# Side-chain replacements in a minibinder for glutamyl-tRNA amidotransferase

The target is a bacterial glutamyl-tRNA amidotransferase, possibly a single domain of it.

Target sequence: MQYEKLQEEIKNAMRAHDKNRLSILRQVHGEVKNIEVNERRDIVEADVDAMLKQTGETLEGSIKAATSEERTAMLKEQVAILEEYLPKQVSGDELIALIEKTIADLGAETKRDMGKVMGALTAATGGNFDKAAAAKEVGSRLA

Starting binder sequence: SNDEDIEDIRAAIEFLISYAKQIIRKLRKMKRSGADPADIRRTRQYLRAIRNVIAELRAVLRRMQ

The predicted pose of the binder on its target:
């Protein structure tokens, strides 16, 4: 999700008087902005996607702790709102197959080859793959 | 193990940062040599994609720590 798109979706939620959507999108925007301030770099699409995922995980924990049906319903709606914006990516068995092919094609053998393997995955997918899963799977296959 | 996963992710970030520095140097050489603007644009897009991978891996580490 582009940072500019997140800002536009906040404006759309305001115009629509969608308070629950506005609330969660503002929370995500605040967290993304903290990255820019603390790391002193431009916001990239992966920062927004990571915050959407992280916020969704936090909401799932809050749902488990929730003590009222009204709060649970509000939180579940917010999870669904965040899922609207998450891109589909190369993951699961498809990702594993691509990793194995990439390691073989590069002759990668050791963890020194990690960056080269991750770079090749980025080239093959346009960066649209599960990076956390890829780091784990590549790491487990390299000596 | 969670500690082994953290170590793998940190190693990936470190190597990707080094790789990104190599791409930046390549971009500087391309600009100096008058490379095709389309090639410069494609190389910039690739650098952006690498930086996005680094950013996502950093976010994963924050959640694991």

All structures and binding outcomes here are predictions, with no experimental measurements behind them.

Round 1. What does A12L, in the binder's first helix, do to the starting design? Result: Predicted binding is weaker. Neither version is placed reliably on the target, so contacts cannot explain the loss, though leucine may be too bulky for this position.

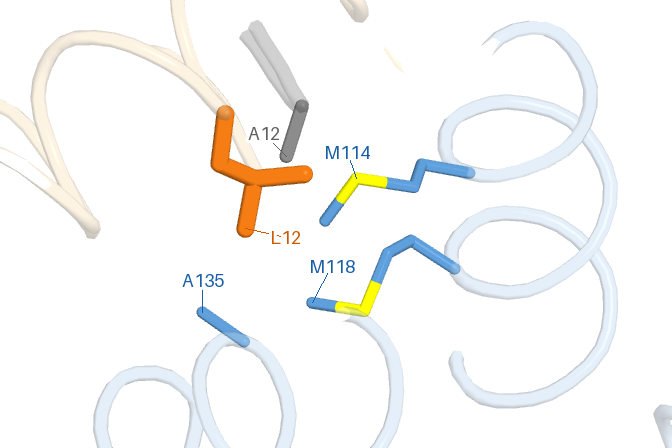
A12L with target M114, M118 and A135, showing the old side chain in gray, the new one in orange and target residues in blue. The close-ups each come from a single predicted structure, whose polar contacts are dashed; only those that persist from model to model count as bonds in the text.

Round 2. How does the starting design respond to L57A, in its second helix? Result: Predicted affinity falls. The binding arrangement is uncertain before and after, but alanine removes much of a nonpolar side chain that could support packing.

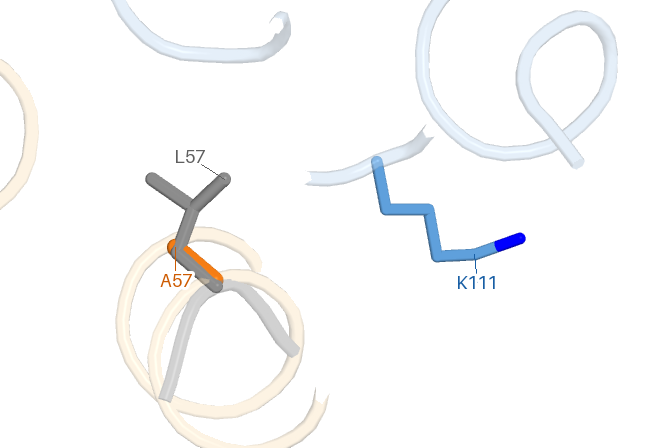
L57A with target K111, the old binder overlaid on the new pose.

Round 3. Does R63K, near the end of the binder's second helix, alter predicted binding? Result: It stays about the same, and the start remains the best design so far. Lysine keeps the positive charge and makes no consistent contact with the target, while the arginine version has no dependable placement.

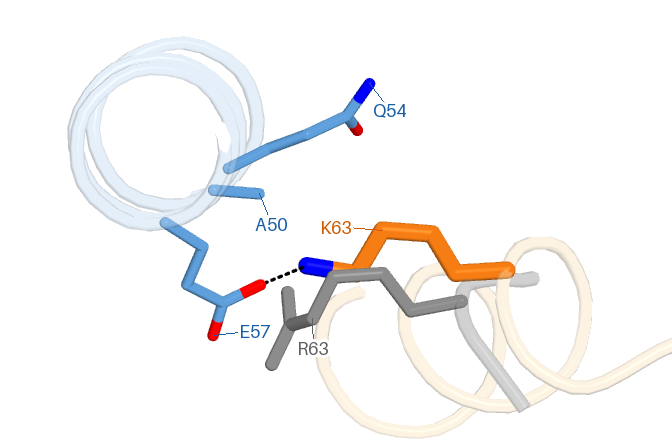
R63K with target A50, Q54 and E57.

Round 4. What if R63M removes that charge from the binder? Result: Predicted affinity is essentially unchanged from the start. Neither version docks convincingly, and the tie suggests that the charge contributes little in this design.

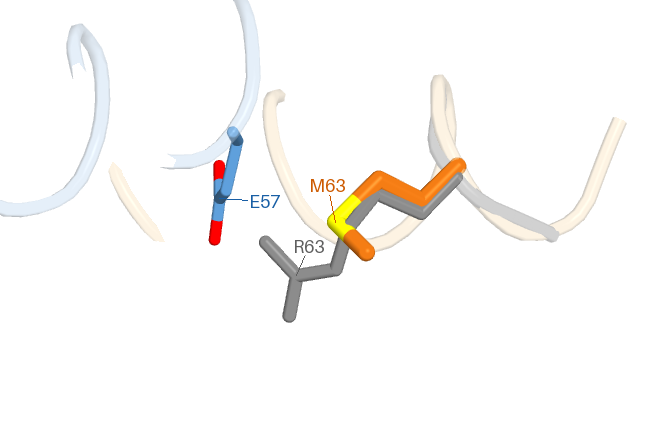
R63M with target E57, the old binder overlaid on the new pose.

Round 5. What follows when V53E puts an acidic side chain in the binder's second helix? Result: By the model, the variant is about as likely to bind as the start. With both placements uncertain, the tie says little about which chemistry this position prefers.

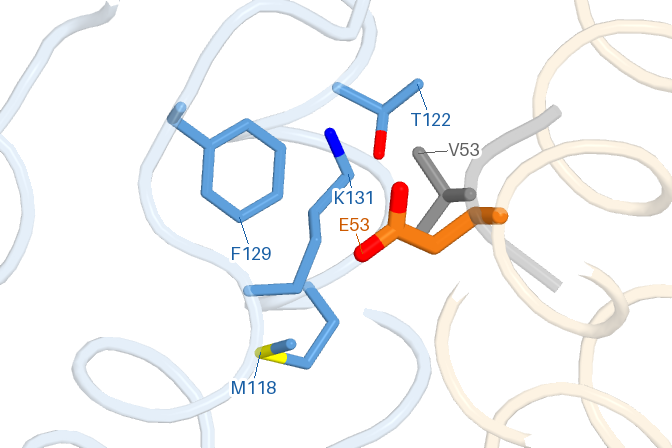
V53E with target M118, T122, F129 and K131.

Round 6. How does L57D, also in the binder's second helix, compare with the start? Result: Predicted binding weakens. There are no trustworthy contacts to compare, but a short, charged aspartate, like alanine, may fail to supply leucine's nonpolar bulk.

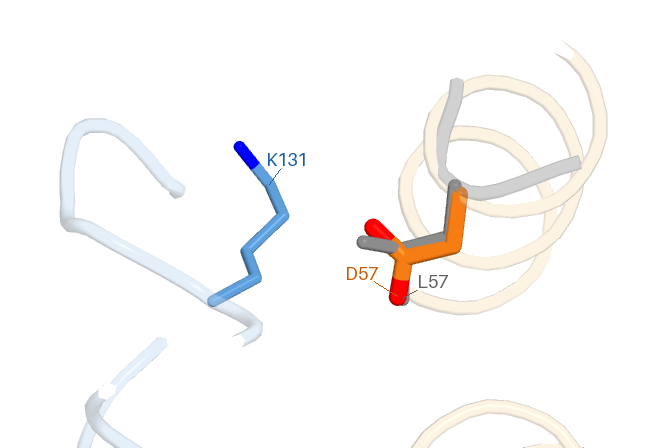
L57D with target K131, the old binder overlaid on the new pose.

Round 7. What comes of R63H, which puts a ring near the binder's C-terminus? Result: Predicted affinity holds roughly level with the start. Histidine is shorter than arginine and mostly neutral, and the binder's location stays unresolved with either.

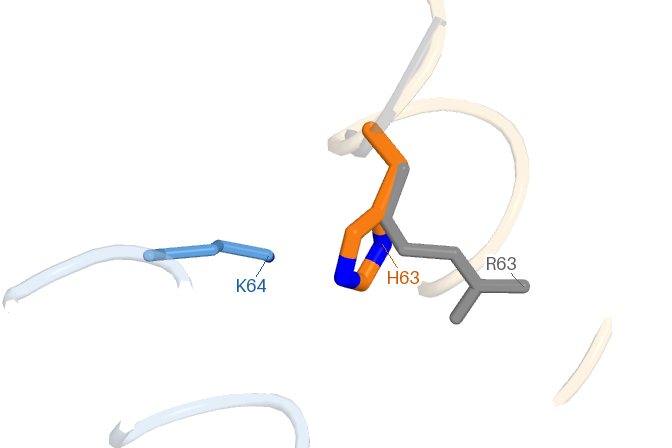
R63H with target K64, the old binder overlaid on the new pose.

Round 8. How does R63N, a small polar amide at the same binder position, fare? Result: Predicted binding is much like that of the start. Docking remains uncertain, and four different replacements with similar outcomes suggest a tolerant position.

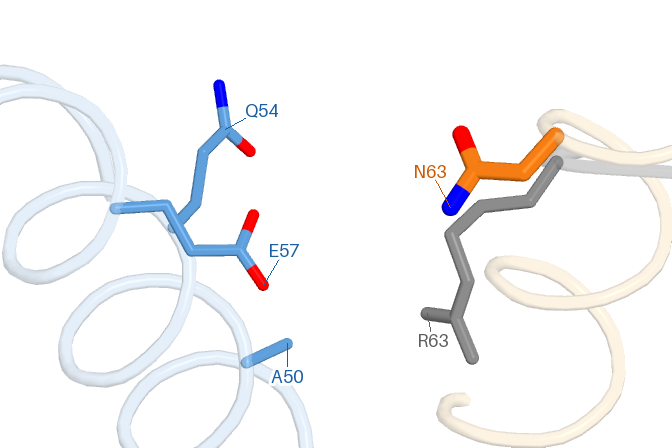
R63N with target A50, Q54 and E57.

Round 9. What is the effect of L16D in the binder's first helix? Result: The variant is less likely to bind than the start, by the model. No reliable contacts account for this, though exchanging leucine for a charged residue could cost nonpolar packing or helix stability.

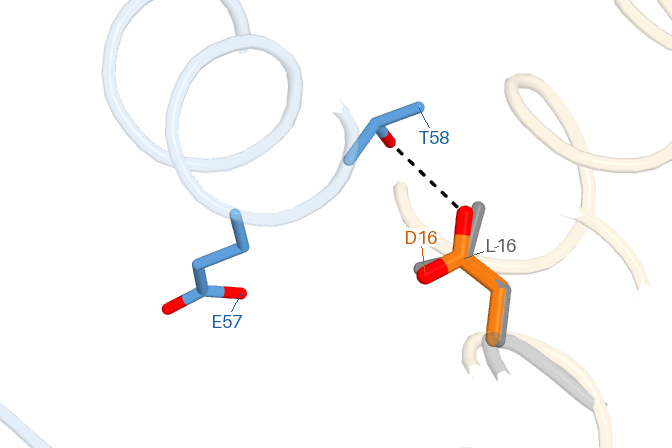
L16D with target E57 and T58, the old binder overlaid on the new pose.

Round 10. What happens with L57Q, which gives the binder's second helix a neutral, polar side chain? Result: Predicted affinity falls below that of the start. Neither pose can be trusted, but glutamine suits helices well, so lost hydrophobicity is a plausible cause.

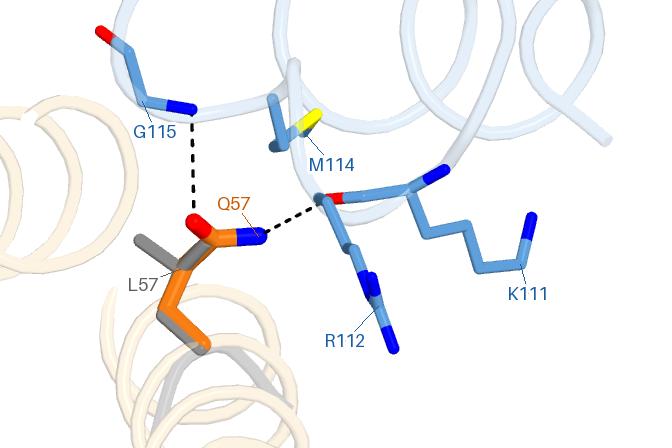
L57Q with target K111, R112, M114 and G115, the old binder overlaid on the new pose.

Round 11. Where does A12Q, in the binder's first helix, stand against the start? Result: Its predicted binding is weaker. Contacts are again unresolved. Polar glutamine and nonpolar leucine both do worse than alanine, which points to size as the problem.

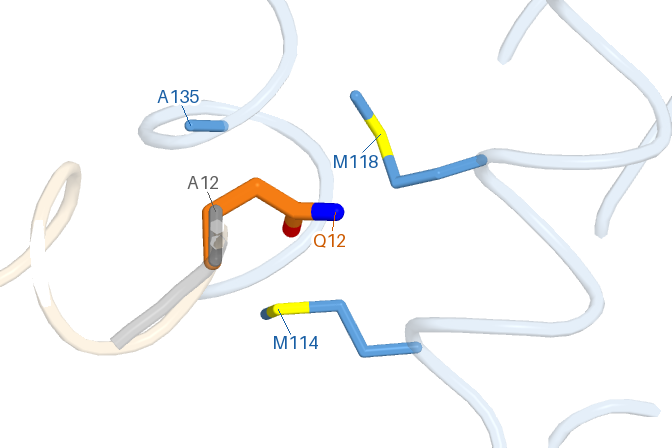
A12Q with target M114, M118 and A135, the old binder overlaid on the new pose.

Round 12. Does Y19E, trading an aromatic ring for an acid in the binder's first helix, shift the prediction? Result: Predicted affinity stays close to that of the start. Neither version has a well-defined interface, so there may be little for this replacement to disturb.

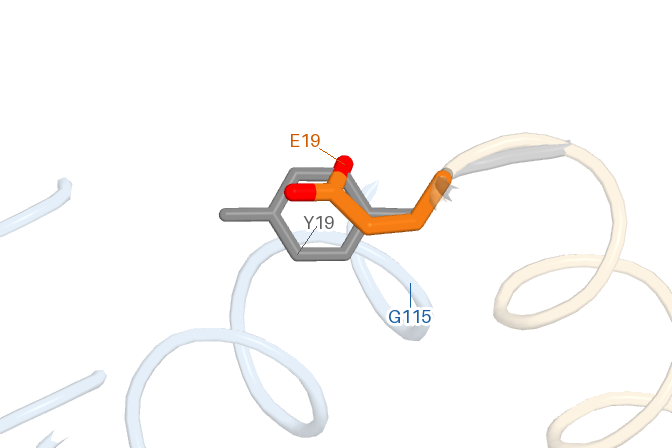
Y19E with target G115, the old binder overlaid on the new pose.

Round 13. What does a positive charge in the binder's second helix, through L57K, bring? Result: The model makes binding less likely, and the start is still the best design so far. The uncertain poses offer no explanation. Small, acidic, neutral polar and basic replacements all trail leucine, suggesting a need for nonpolar bulk here.

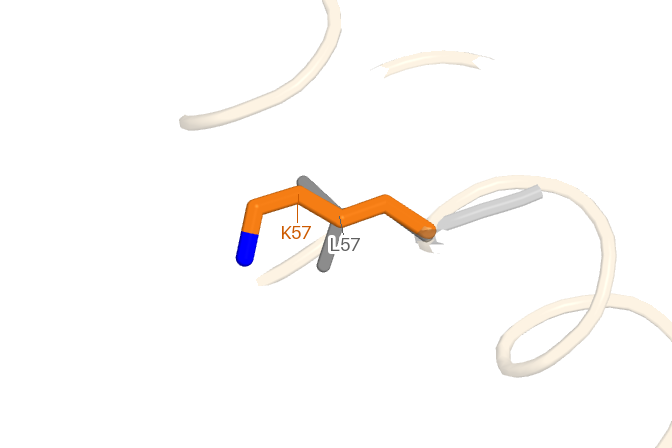
L57K, the old binder overlaid on the new pose, with no target residue near enough to draw.

Round 14. How does D8I, early in the binder's first helix, affect the design? Result: Predicted binding is far stronger, and this variant becomes the best design so far. The aspartate version has no reliable placement, whereas binder I8 rests against target K136. An acid might seem the natural partner for lysine, but lysine's charge sits at the end of a hydrocarbon chain. Isoleucine probably suits that nonpolar stretch and avoids the cost of partly burying a charge.

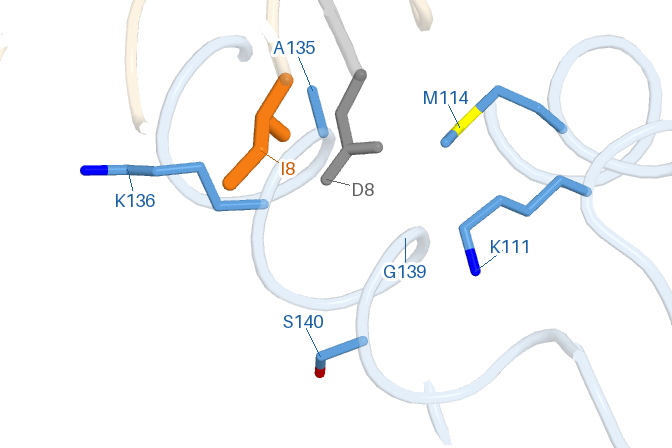
D8I with target K111, M114, A135, K136, G139 and S140.

Round 15. With D8I in place, what does A11I do one turn further along the binder's helix? Result: The modelled interface improves, making D8I+A11I the best design so far. Binder A11 has no persistent target contact, while I11 lies against target K111, presumably because the larger side chain reaches further. Elsewhere, binder Y46 gains a hydrogen bond to the backbone of target G119, and binder L57 loses its contact with target A132. The benefit may therefore include a small adjustment across the interface.

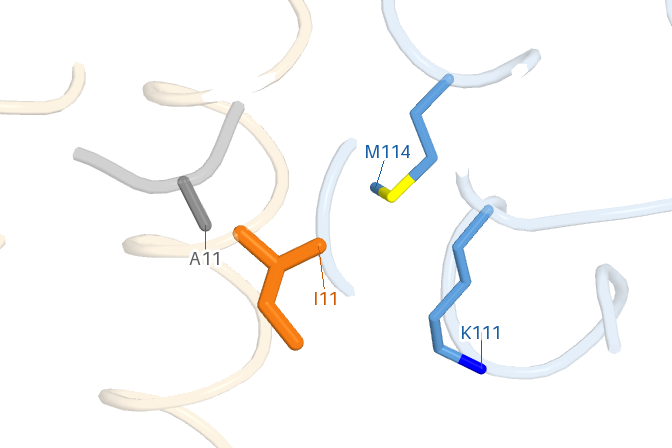
A11I with target K111 and M114.

Round 16. What happens when A49L, in the binder's second helix, is added to D8I+A11I? Result: Predicted affinity rises, and the replacement is kept. Binder A49 only grazes target T122, whereas L49 sits against both T122 and the target's loop residue G126. Binder Y46 also gains packing against T122. Leucine seems to fill space that alanine leaves open where the target's helix gives way to a loop.

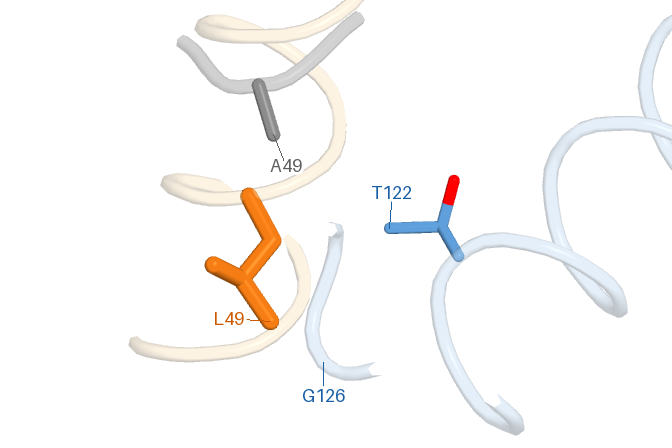
A49L with target T122 and G126.

Round 17. How does D8I+A11I+A49L respond to L16H in its first helix? Result: Predicted binding is far weaker, so leucine stays. Binder L16 nestles against target M118, but with histidine the binder no longer has a credible placement. A flat, polar ring probably matches methionine poorly. The loss with L16D is also consistent with a need for a nonpolar side chain here.

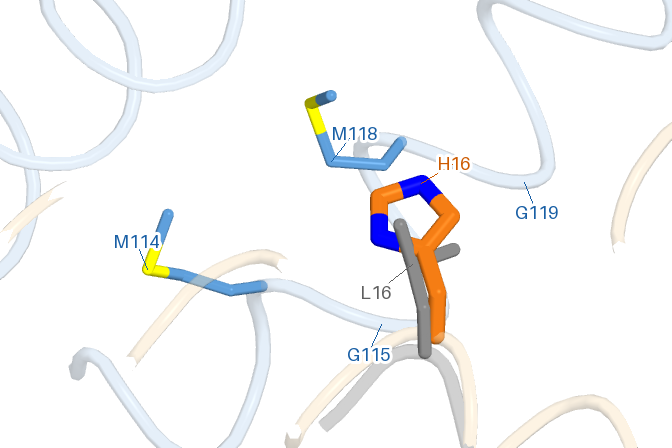
L16H with target M114, G115, M118 and G119, the variant overlaid on the earlier design's pose.

The best design overall is D8I+A11I+A49L, with far stronger predicted binding than the start and a confidently modelled interface.

Its sequence: SNDEDIEIIRIAIEFLISYAKQIIRKLRKMKRSGADPADIRRTRQYLRLIRNVIAELRAVLRRMQ

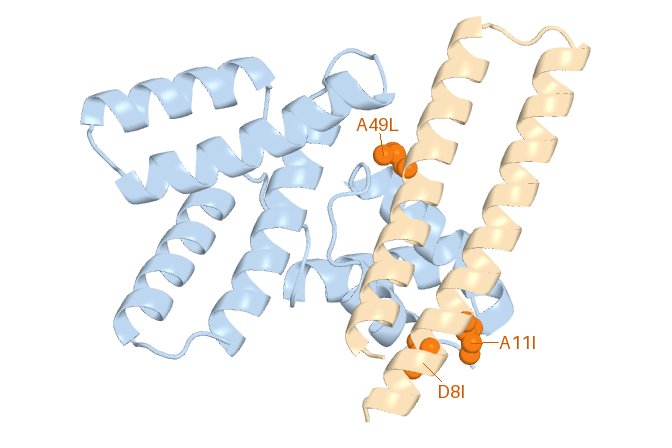
The whole final complex, with the target in pale blue, the binder in pale orange and side chains that differ from the start as orange spheres.

For this target, the predictions favor nonpolar side chains on both binder helices, even opposite lysines. On the first helix, I8 meets target K136 and G139, I11 meets target K111, and L16 covers target M118. Aromatic residues extend this face, with binder F15 against target K111, R112 and M114, and binder Y19 against target G115, K116 and G119.

On the second helix, Y46 hydrogen-bonds to the backbone of target G119 and lies against T122 and A123. Binder L49 and I50 share target T122, with L49 also reaching G126. Binder V53 contacts target F129 and K131, binder L57 contacts target K131, and binder V60 contacts target A132. Two acids add salt bridges, binder D5 to target K136 and binder E56 to target K131, although neither is varied here.

The best-supported predicted preferences are isoleucine at binder positions 8 and 11, leucine at 16, 49 and 57, and a small alanine at 12. Binder position 63 appears tolerant, while the ties at 19 and 53 come from poorly placed designs and may not hold in the final interface. The predictions argue against aspartate at 8, larger side chains at 12, polar or charged ones at 16 and 57, and alanine at 11, 49 or 57.